Scientist: The target is a bacterial sugar O-acyltransferase of the NeuD sialic acid O-acetyltransferase family, possibly a single domain, and the binder is an 88-residue minibinder.

Target sequence: MAERERLLLVGSGGFGRVVSELARETYDCAFVDDGFEVGTVICDIPVAGHISDLEKLYESYHLLVVTIGNNKLRQHIYQQAMEIGYTFPNLISPSAYVSPYSKMGWGCVLLNNSLIQNGATVGNGVLLNPGVEVHHDSSVEDYALIYTNSVVRTYAKVGKRVRIGSNVTVSNEVIVGDDADIQNGETLF

Starting binder: GPRYSPHELEILRDLAAVEDGDDEDDVLLLIYMIFRSPGTPESIADLVRGDDEELDGFLANLSSDDRAEVVRLAREALAEYEASEAAQ

In silico complex, binder last:
Amino acid sequence: MAERERLLLVGSGGFGRVVSELARETYDCAFVDDGFEVGTVICDIPVAGHISDLEKLYESYHLLVVTIGNNKLRQHIYQQAMEIGYTFPNLISPSAYVSPYSKMGWGCVLLNNSLIQNGATVGNGVLLNPGVEVHHDSSVEDYALIYTNSVVRTYAKVGKRVRIGSNVTVSNEVIVGDDADIQNGETLF
Amino acid sequence: GPRYSPHELEILRDLAAVEDGDDEDDVLLLIYMIFRSPGTPESIADLVRGDDEELDGFLANLSSDDRAEVVRLAREALAEYEASEAAQ
Repeated sequence: MAERERLLLVGSGGFGRVVSELARETYDCAFVDDGFEVGTVICDIPVAGHISDLEKLYESYHLLVVTIGNNKLRQHIYQQAMEIGYTFPNLISPSAYVSPYSKMGWGCVLLNNSLIQNGATVGNGVLLNPGVEVHHDSSVEDYALIYTNSVVRTYAKVGKRVRIGSNVTVSNEVIVGDDADIQNGETLF
Repeated sequence: GPRYSPHELEILRDLAAVEDGDDEDDVLLLIYMIFRSPGTPESIADLVRGDDEELDGFLANLSSDDRAEVVRLAREALAEYEASEAAQ
């Protein structure tokens, strides 16, 4: 009998709980979170360990997604997990649309109604909140986090570990440098 | 005196042992882990009072001075804990 593959979700904060609703449709999930004792149940999902337990957990889990909102920290945890041997599925909402002519790395989370258009690229470990749009021929590089209803317009480039608040417009052809922190409601020209 | 789980003590000891040459991302992880912990020393918890987003913002803008302050507070908390244990 086929069983669901097991997946670790590193981070059980608010975003991690939202992501767990998507992930549990496909995977048998467990959280990794230092804020809870092992065996604590959050949204019907057990905490299986702390971040320091990732090597020990590898024999039981081979798949992992990091849902922690700090981009440098998320990158660092992915690097540790990669050295151990974990692989990182993309978690894509059924209401998201990903163009077959786009490119996407691993470990991405695309929440409800997110959109990736023709020719766009999305890197590794990227977190896209609901309603985020990545327009044609634009790019979003590794470990970026984009909050609700923000738009990366055509030919724009969003660098690594960029944090973009809600309701932001990154205008066409704008380049957002690595590690930028863009506040809610901004329009970048 | 302060009480810490074995896991929290491990984090505190690692954080207290941080040196200038240590990898910045390893230190960031330790800081995240102690802030996440329910038994976070009060002096450290007072640096960020709030939810996950406030912690994420603090860590995203963490200056070298803030990092050094967290390390210093971890050393103080560990010393207080060890003194309390020796007195029992």

What is the site like?

Colleague: It combines a hydrophobic patch, made of target I51, I68, L73 and I77 and bordered by H76, with an acidic loop carrying D33 and D34. The binder faces both, mainly with its second helix. Every structure and outcome here is a computed prediction, with no laboratory measurement behind it. Each mutant is compared with the template, meaning the best design so far.

Scientist: What does D23L do to the starting binder?

Colleague: It is predicted to destabilize the complex severely. Binder D23 sits in a loop and only grazes target H76, yet with leucine the binder has no reliable placement. So slight a contact doesn't explain the loss; perhaps the aspartate supports the loop's shape.

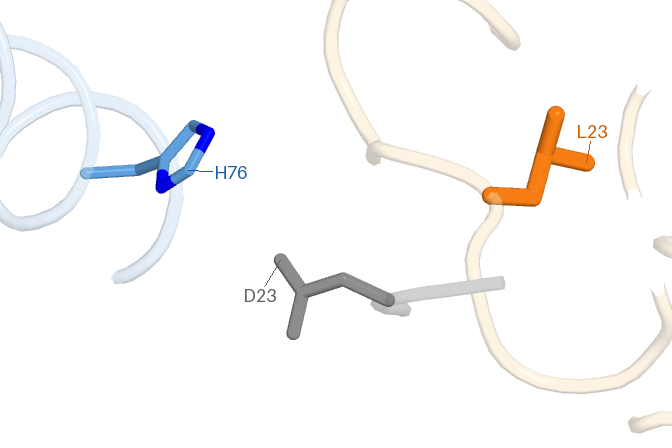
D23L overlaid on the template's pose, with the old side chain gray, the new one orange and target H76 blue. Each close-up shows one of several predicted models, with close polar atoms joined by dashes; the text goes by what most predictions agree on, which may be fewer bonds.

Scientist: And Y32E, in helix 2?

Colleague: That mutant is a far poorer predicted binder. The tyrosine rests against target I51, I68 and L73, whereas the glutamate version finds no convincing pose. A charged carboxylate is probably a poor substitute for an aromatic ring on this hydrophobic patch.

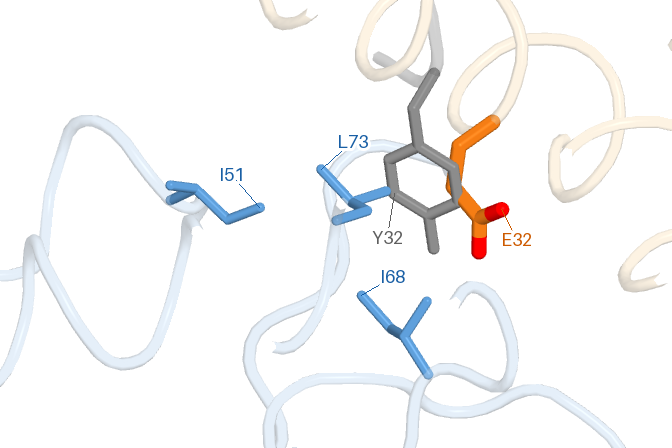
Binder edit Y32E beside target I51, I68 and L73.

Scientist: What about D25P with L29F?

Colleague: Together they are predicted to weaken binding greatly. In helix 2, D25 lies against target H76, and L29 nestles among target I51, L73, H76 and I77. The mutant cannot be placed with confidence. Proline may distort the backbone, or phenylalanine may crowd the patch, but their effects can't be separated.

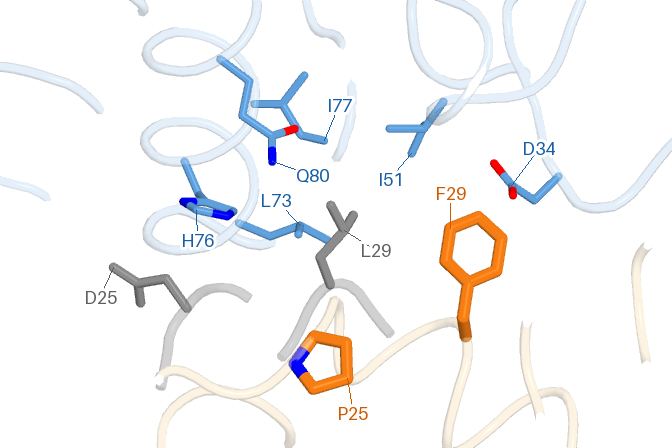
D25P and L29F overlaid on the template's pose, with target I51, L73, H76 and I77.

Scientist: How does R36G fare?

Colleague: The predicted effect is negative. Binder R36, in helix 2, forms a salt bridge with target D33, while glycine merely brushes target G35. Binder L28 also loses its contact with target L73, and L29 those with H76 and I77, so the charge pair may help seat the whole helix.

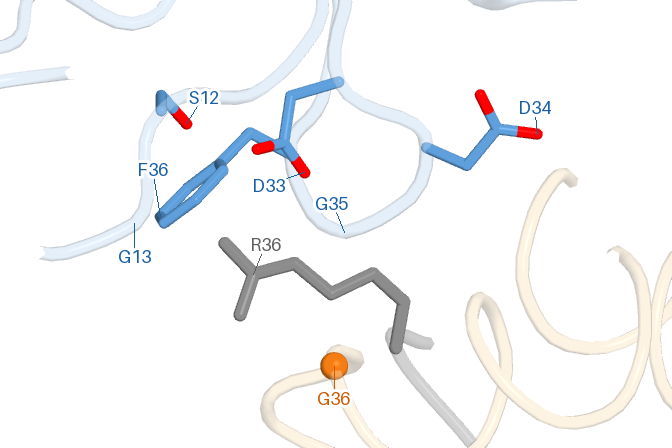
R36G near target D33, D34 and G35.

Scientist: Suppose the edit is R36A, combined with D26N?

Colleague: This pair is predicted to destabilize the complex. In helix 2, D26 hydrogen-bonds to target H76, which asparagine only skims. Alanine hardly reaches target D33, so the salt bridge goes too. Binder L29 loses target I77, although binder L59 gains a backbone hydrogen bond to target N70. The result fits a useful role for R36, but either edit could contribute.

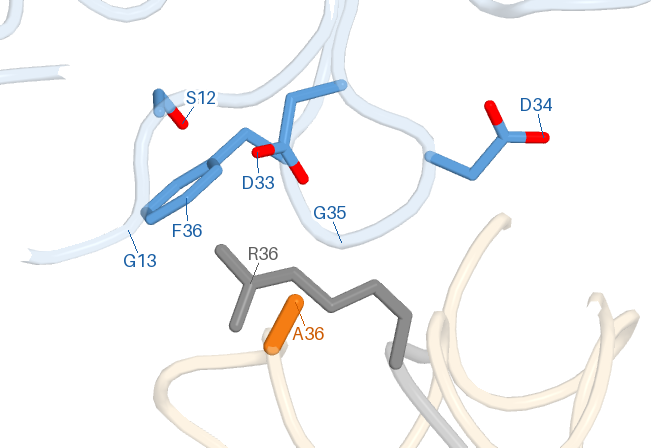
R36A with the target loop residues D33, D34, G35 and F36.

Scientist: What happens with R67M?

Colleague: Predicted binding is essentially unchanged. Neither side chain at this helix 5 position keeps a contact with the target, which probably explains the indifference. The starting design remains the template.

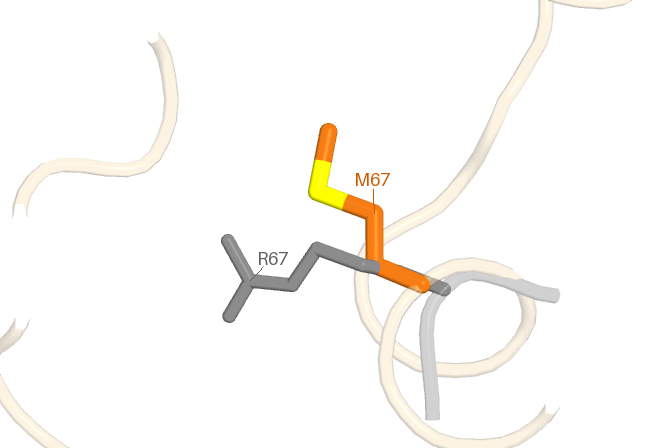
R67M, with no target residue close enough to draw.

Scientist: And D25G?

Colleague: It is predicted to stabilize the complex, and this mutant becomes the template. The aspartate leans on target H76, while glycine makes only glancing contact, so the contacts don't account for the gain. Removing a charge from an acidic stretch of the binder, or a side chain from the interface's edge, may let the helix settle more comfortably.

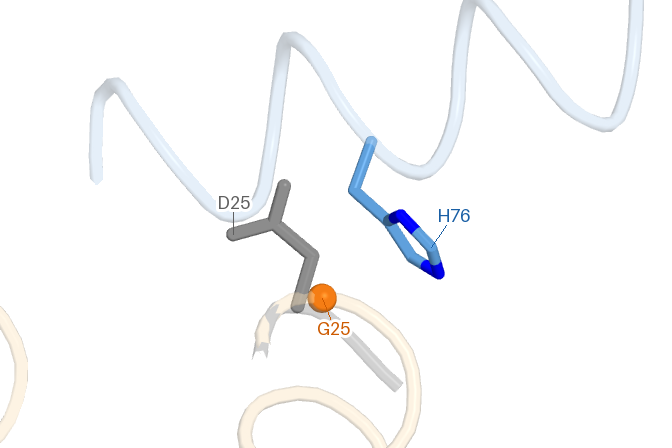
D25G next to target H76.

Scientist: With G25 in place, what does L29V do?

Colleague: It makes a poorer predicted binder. Valine keeps target L73 and H76 but loses leucine's contacts with I51 and I77. Binder M33 picks up target I51, while in helix 4, D52 loses its hydrogen bond to the target G14 backbone and D56 leaves target G69. Valine is shorter and less suited to helices, so hydrophobicity alone seems insufficient here.

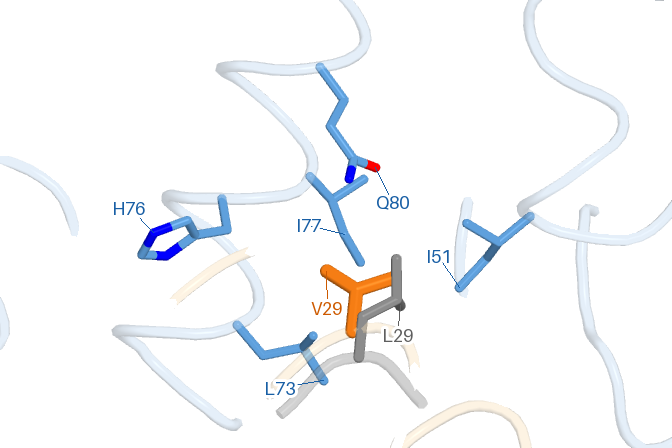
L29V facing target I51, L73, H76, I77 and Q80.

Scientist: What about the same swap in helix 4, L55V?

Colleague: The predicted effect is neutral, and the template stays. Neither residue has a lasting contact with the target. The hydrogen bond from binder D52 to target G14 disappears here too, suggesting that it matters little.

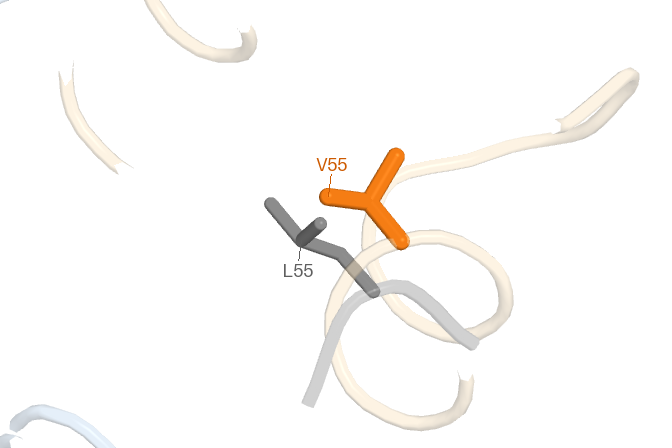
L55V, with no target residue within drawing range.

Scientist: How do L28K and L29R do together?

Colleague: They are predicted to destabilize the complex sharply. In the template's helix 2, L28 lies against target K72 and L73, and L29 fills the hydrophobic patch; the mutant has no dependable pose. Lysine might repel target K72, and arginine would bring a charge among nonpolar side chains, though neither edit is tested alone.

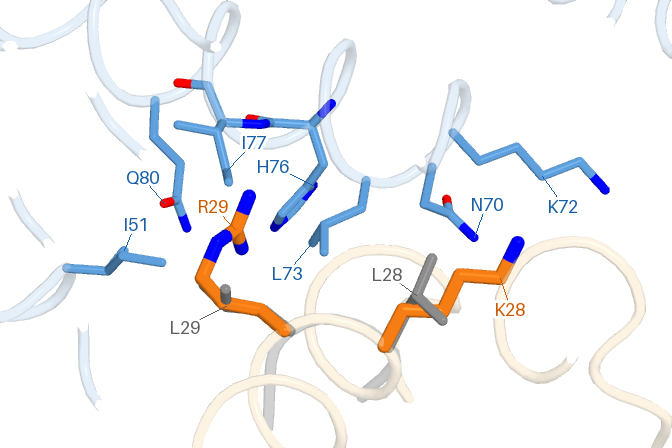
L28K and L29R overlaid on the template's pose, with target I51, K72, L73, H76 and I77.

Scientist: And G57A?

Colleague: It is neither a better nor a poorer predicted binder, so it isn't kept. This helix 4 glycine just grazes target R163, and alanine makes no persistent contact. There seems to be little at stake here.

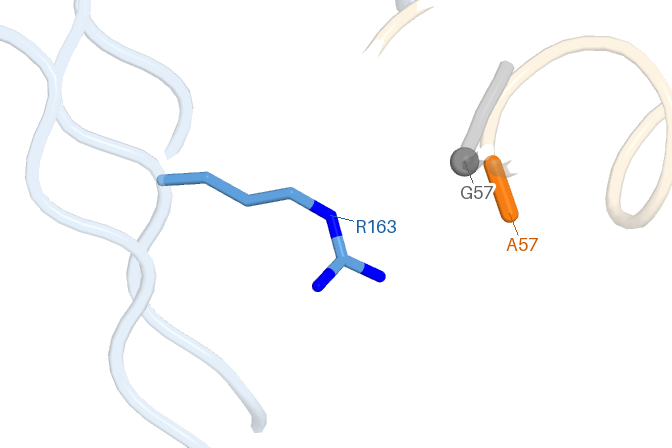
G57A near target R163.

Scientist: Back in helix 2, what does M33R do?

Colleague: It is predicted to strengthen binding, and it joins D25G in the template. Methionine simply rests on target D34. Arginine keeps that contact and adds a salt bridge to D34, packing against target I51 and a hydrogen bond to target S52. It appears to suit the border between patch and loop, offering a long nonpolar stem and a charged tip.

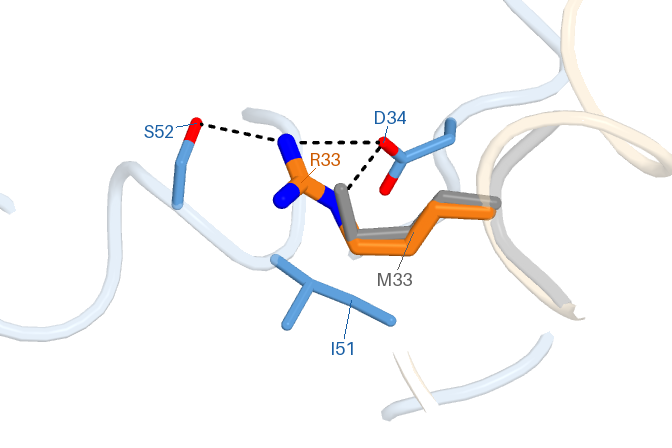
M33R with target D34, I51 and S52.

Scientist: What comes of I11V with R33K?

Colleague: The predicted effect is negative, so the template keeps I11 and R33. Lysine still lies against target D34 and I51, but lacks the salt bridge and the hydrogen bond to S52. In helix 1, valine loses isoleucine's faint contact with target D34. Arginine's reach and forked tip may matter beyond its charge, although I11V could share the blame.

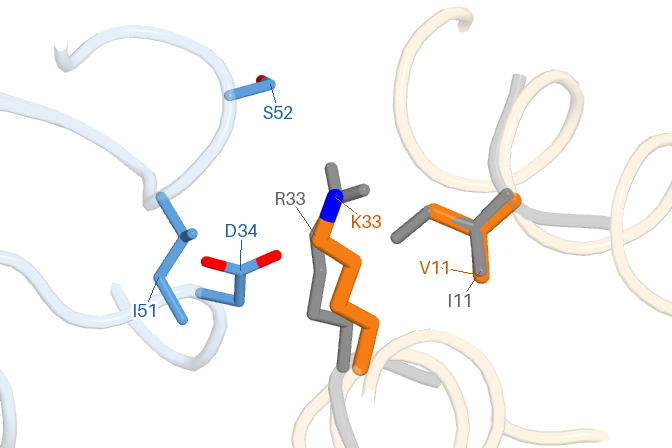
R33K and I11V with target D34, I51 and S52.

Scientist: And Y32R with N61L?

Colleague: Binding is predicted to weaken drastically. The template's Y32 covers target I51, I68 and L73, while N61, in helix 4, scarcely meets target D181. With both edits, the binder's placement becomes uncertain. Given Y32E, replacing the ring with a charged group is the likelier cause, but N61L isn't ruled out.

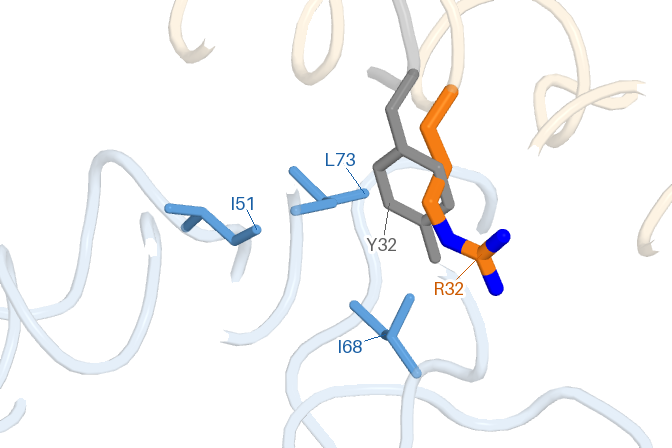
Y32R beside target I51, I68 and L73.

Scientist: What about S37I with L55V?

Colleague: This mutant is a better predicted binder, and both edits enter the template. In the loop after helix 2, serine lightly touches target D34, and isoleucine brushes both D34 and G35. Position 55 still has no regular target contact, and binder D52 and D56 lose their links to target G14 and G69. Since L55V alone is neutral on an earlier template, S37I is the likelier contributor, but these contacts don't explain the gain.

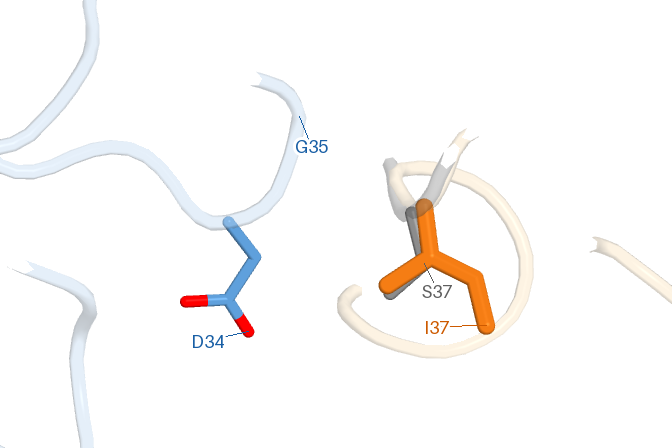
S37I near target D34 and G35.

Scientist: Which design is best overall?

Colleague: The one carrying D25G, M33R, S37I and L55V. It is a far better predicted binder than the start, and its interface is modelled with confidence.

Final binder: GPRYSPHELEILRDLAAVEDGDDEGDVLLLIYRIFRIPGTPESIADLVRGDDEEVDGFLANLSSDDRAEVVRLAREALAEYEASEAAQ

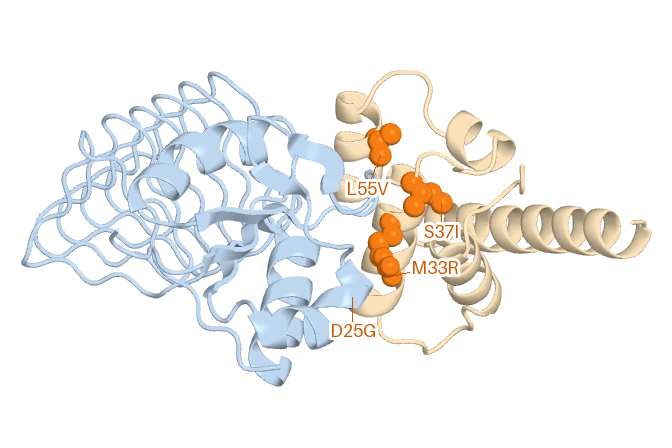
The final complex, with the target pale blue, the binder pale orange and side chains that differ from the start as orange spheres.

Scientist: So what does this target want from a binder?

Colleague: The predictions favor a helix that is nonpolar toward the patch and positively charged toward the acidic loop. On the nonpolar side, that means leucine at binder position 28 against target K72 and L73, leucine at 29 among I51, L73, H76 and I77, and tyrosine at 32 over I51, I68 and L73. On the charged side, it means arginine at 33 for target D34 and S52, and arginine at 36 for target D33.

Around that core, binder G25 and D26 hydrogen-bond to target H76 in the final model, the glycine through its backbone. Binder H7 hydrogen-bonds to target H50 and binder P38 rests on target G35, though neither is varied. Binder I37 is favored in company with V55, while the helix 4 contacts look dispensable.

The predictions argue against putting charges on the hydrophobic patch, shortening binder L29, removing either interface arginine, or replacing binder D23 with leucine, however peripheral that loop residue looks.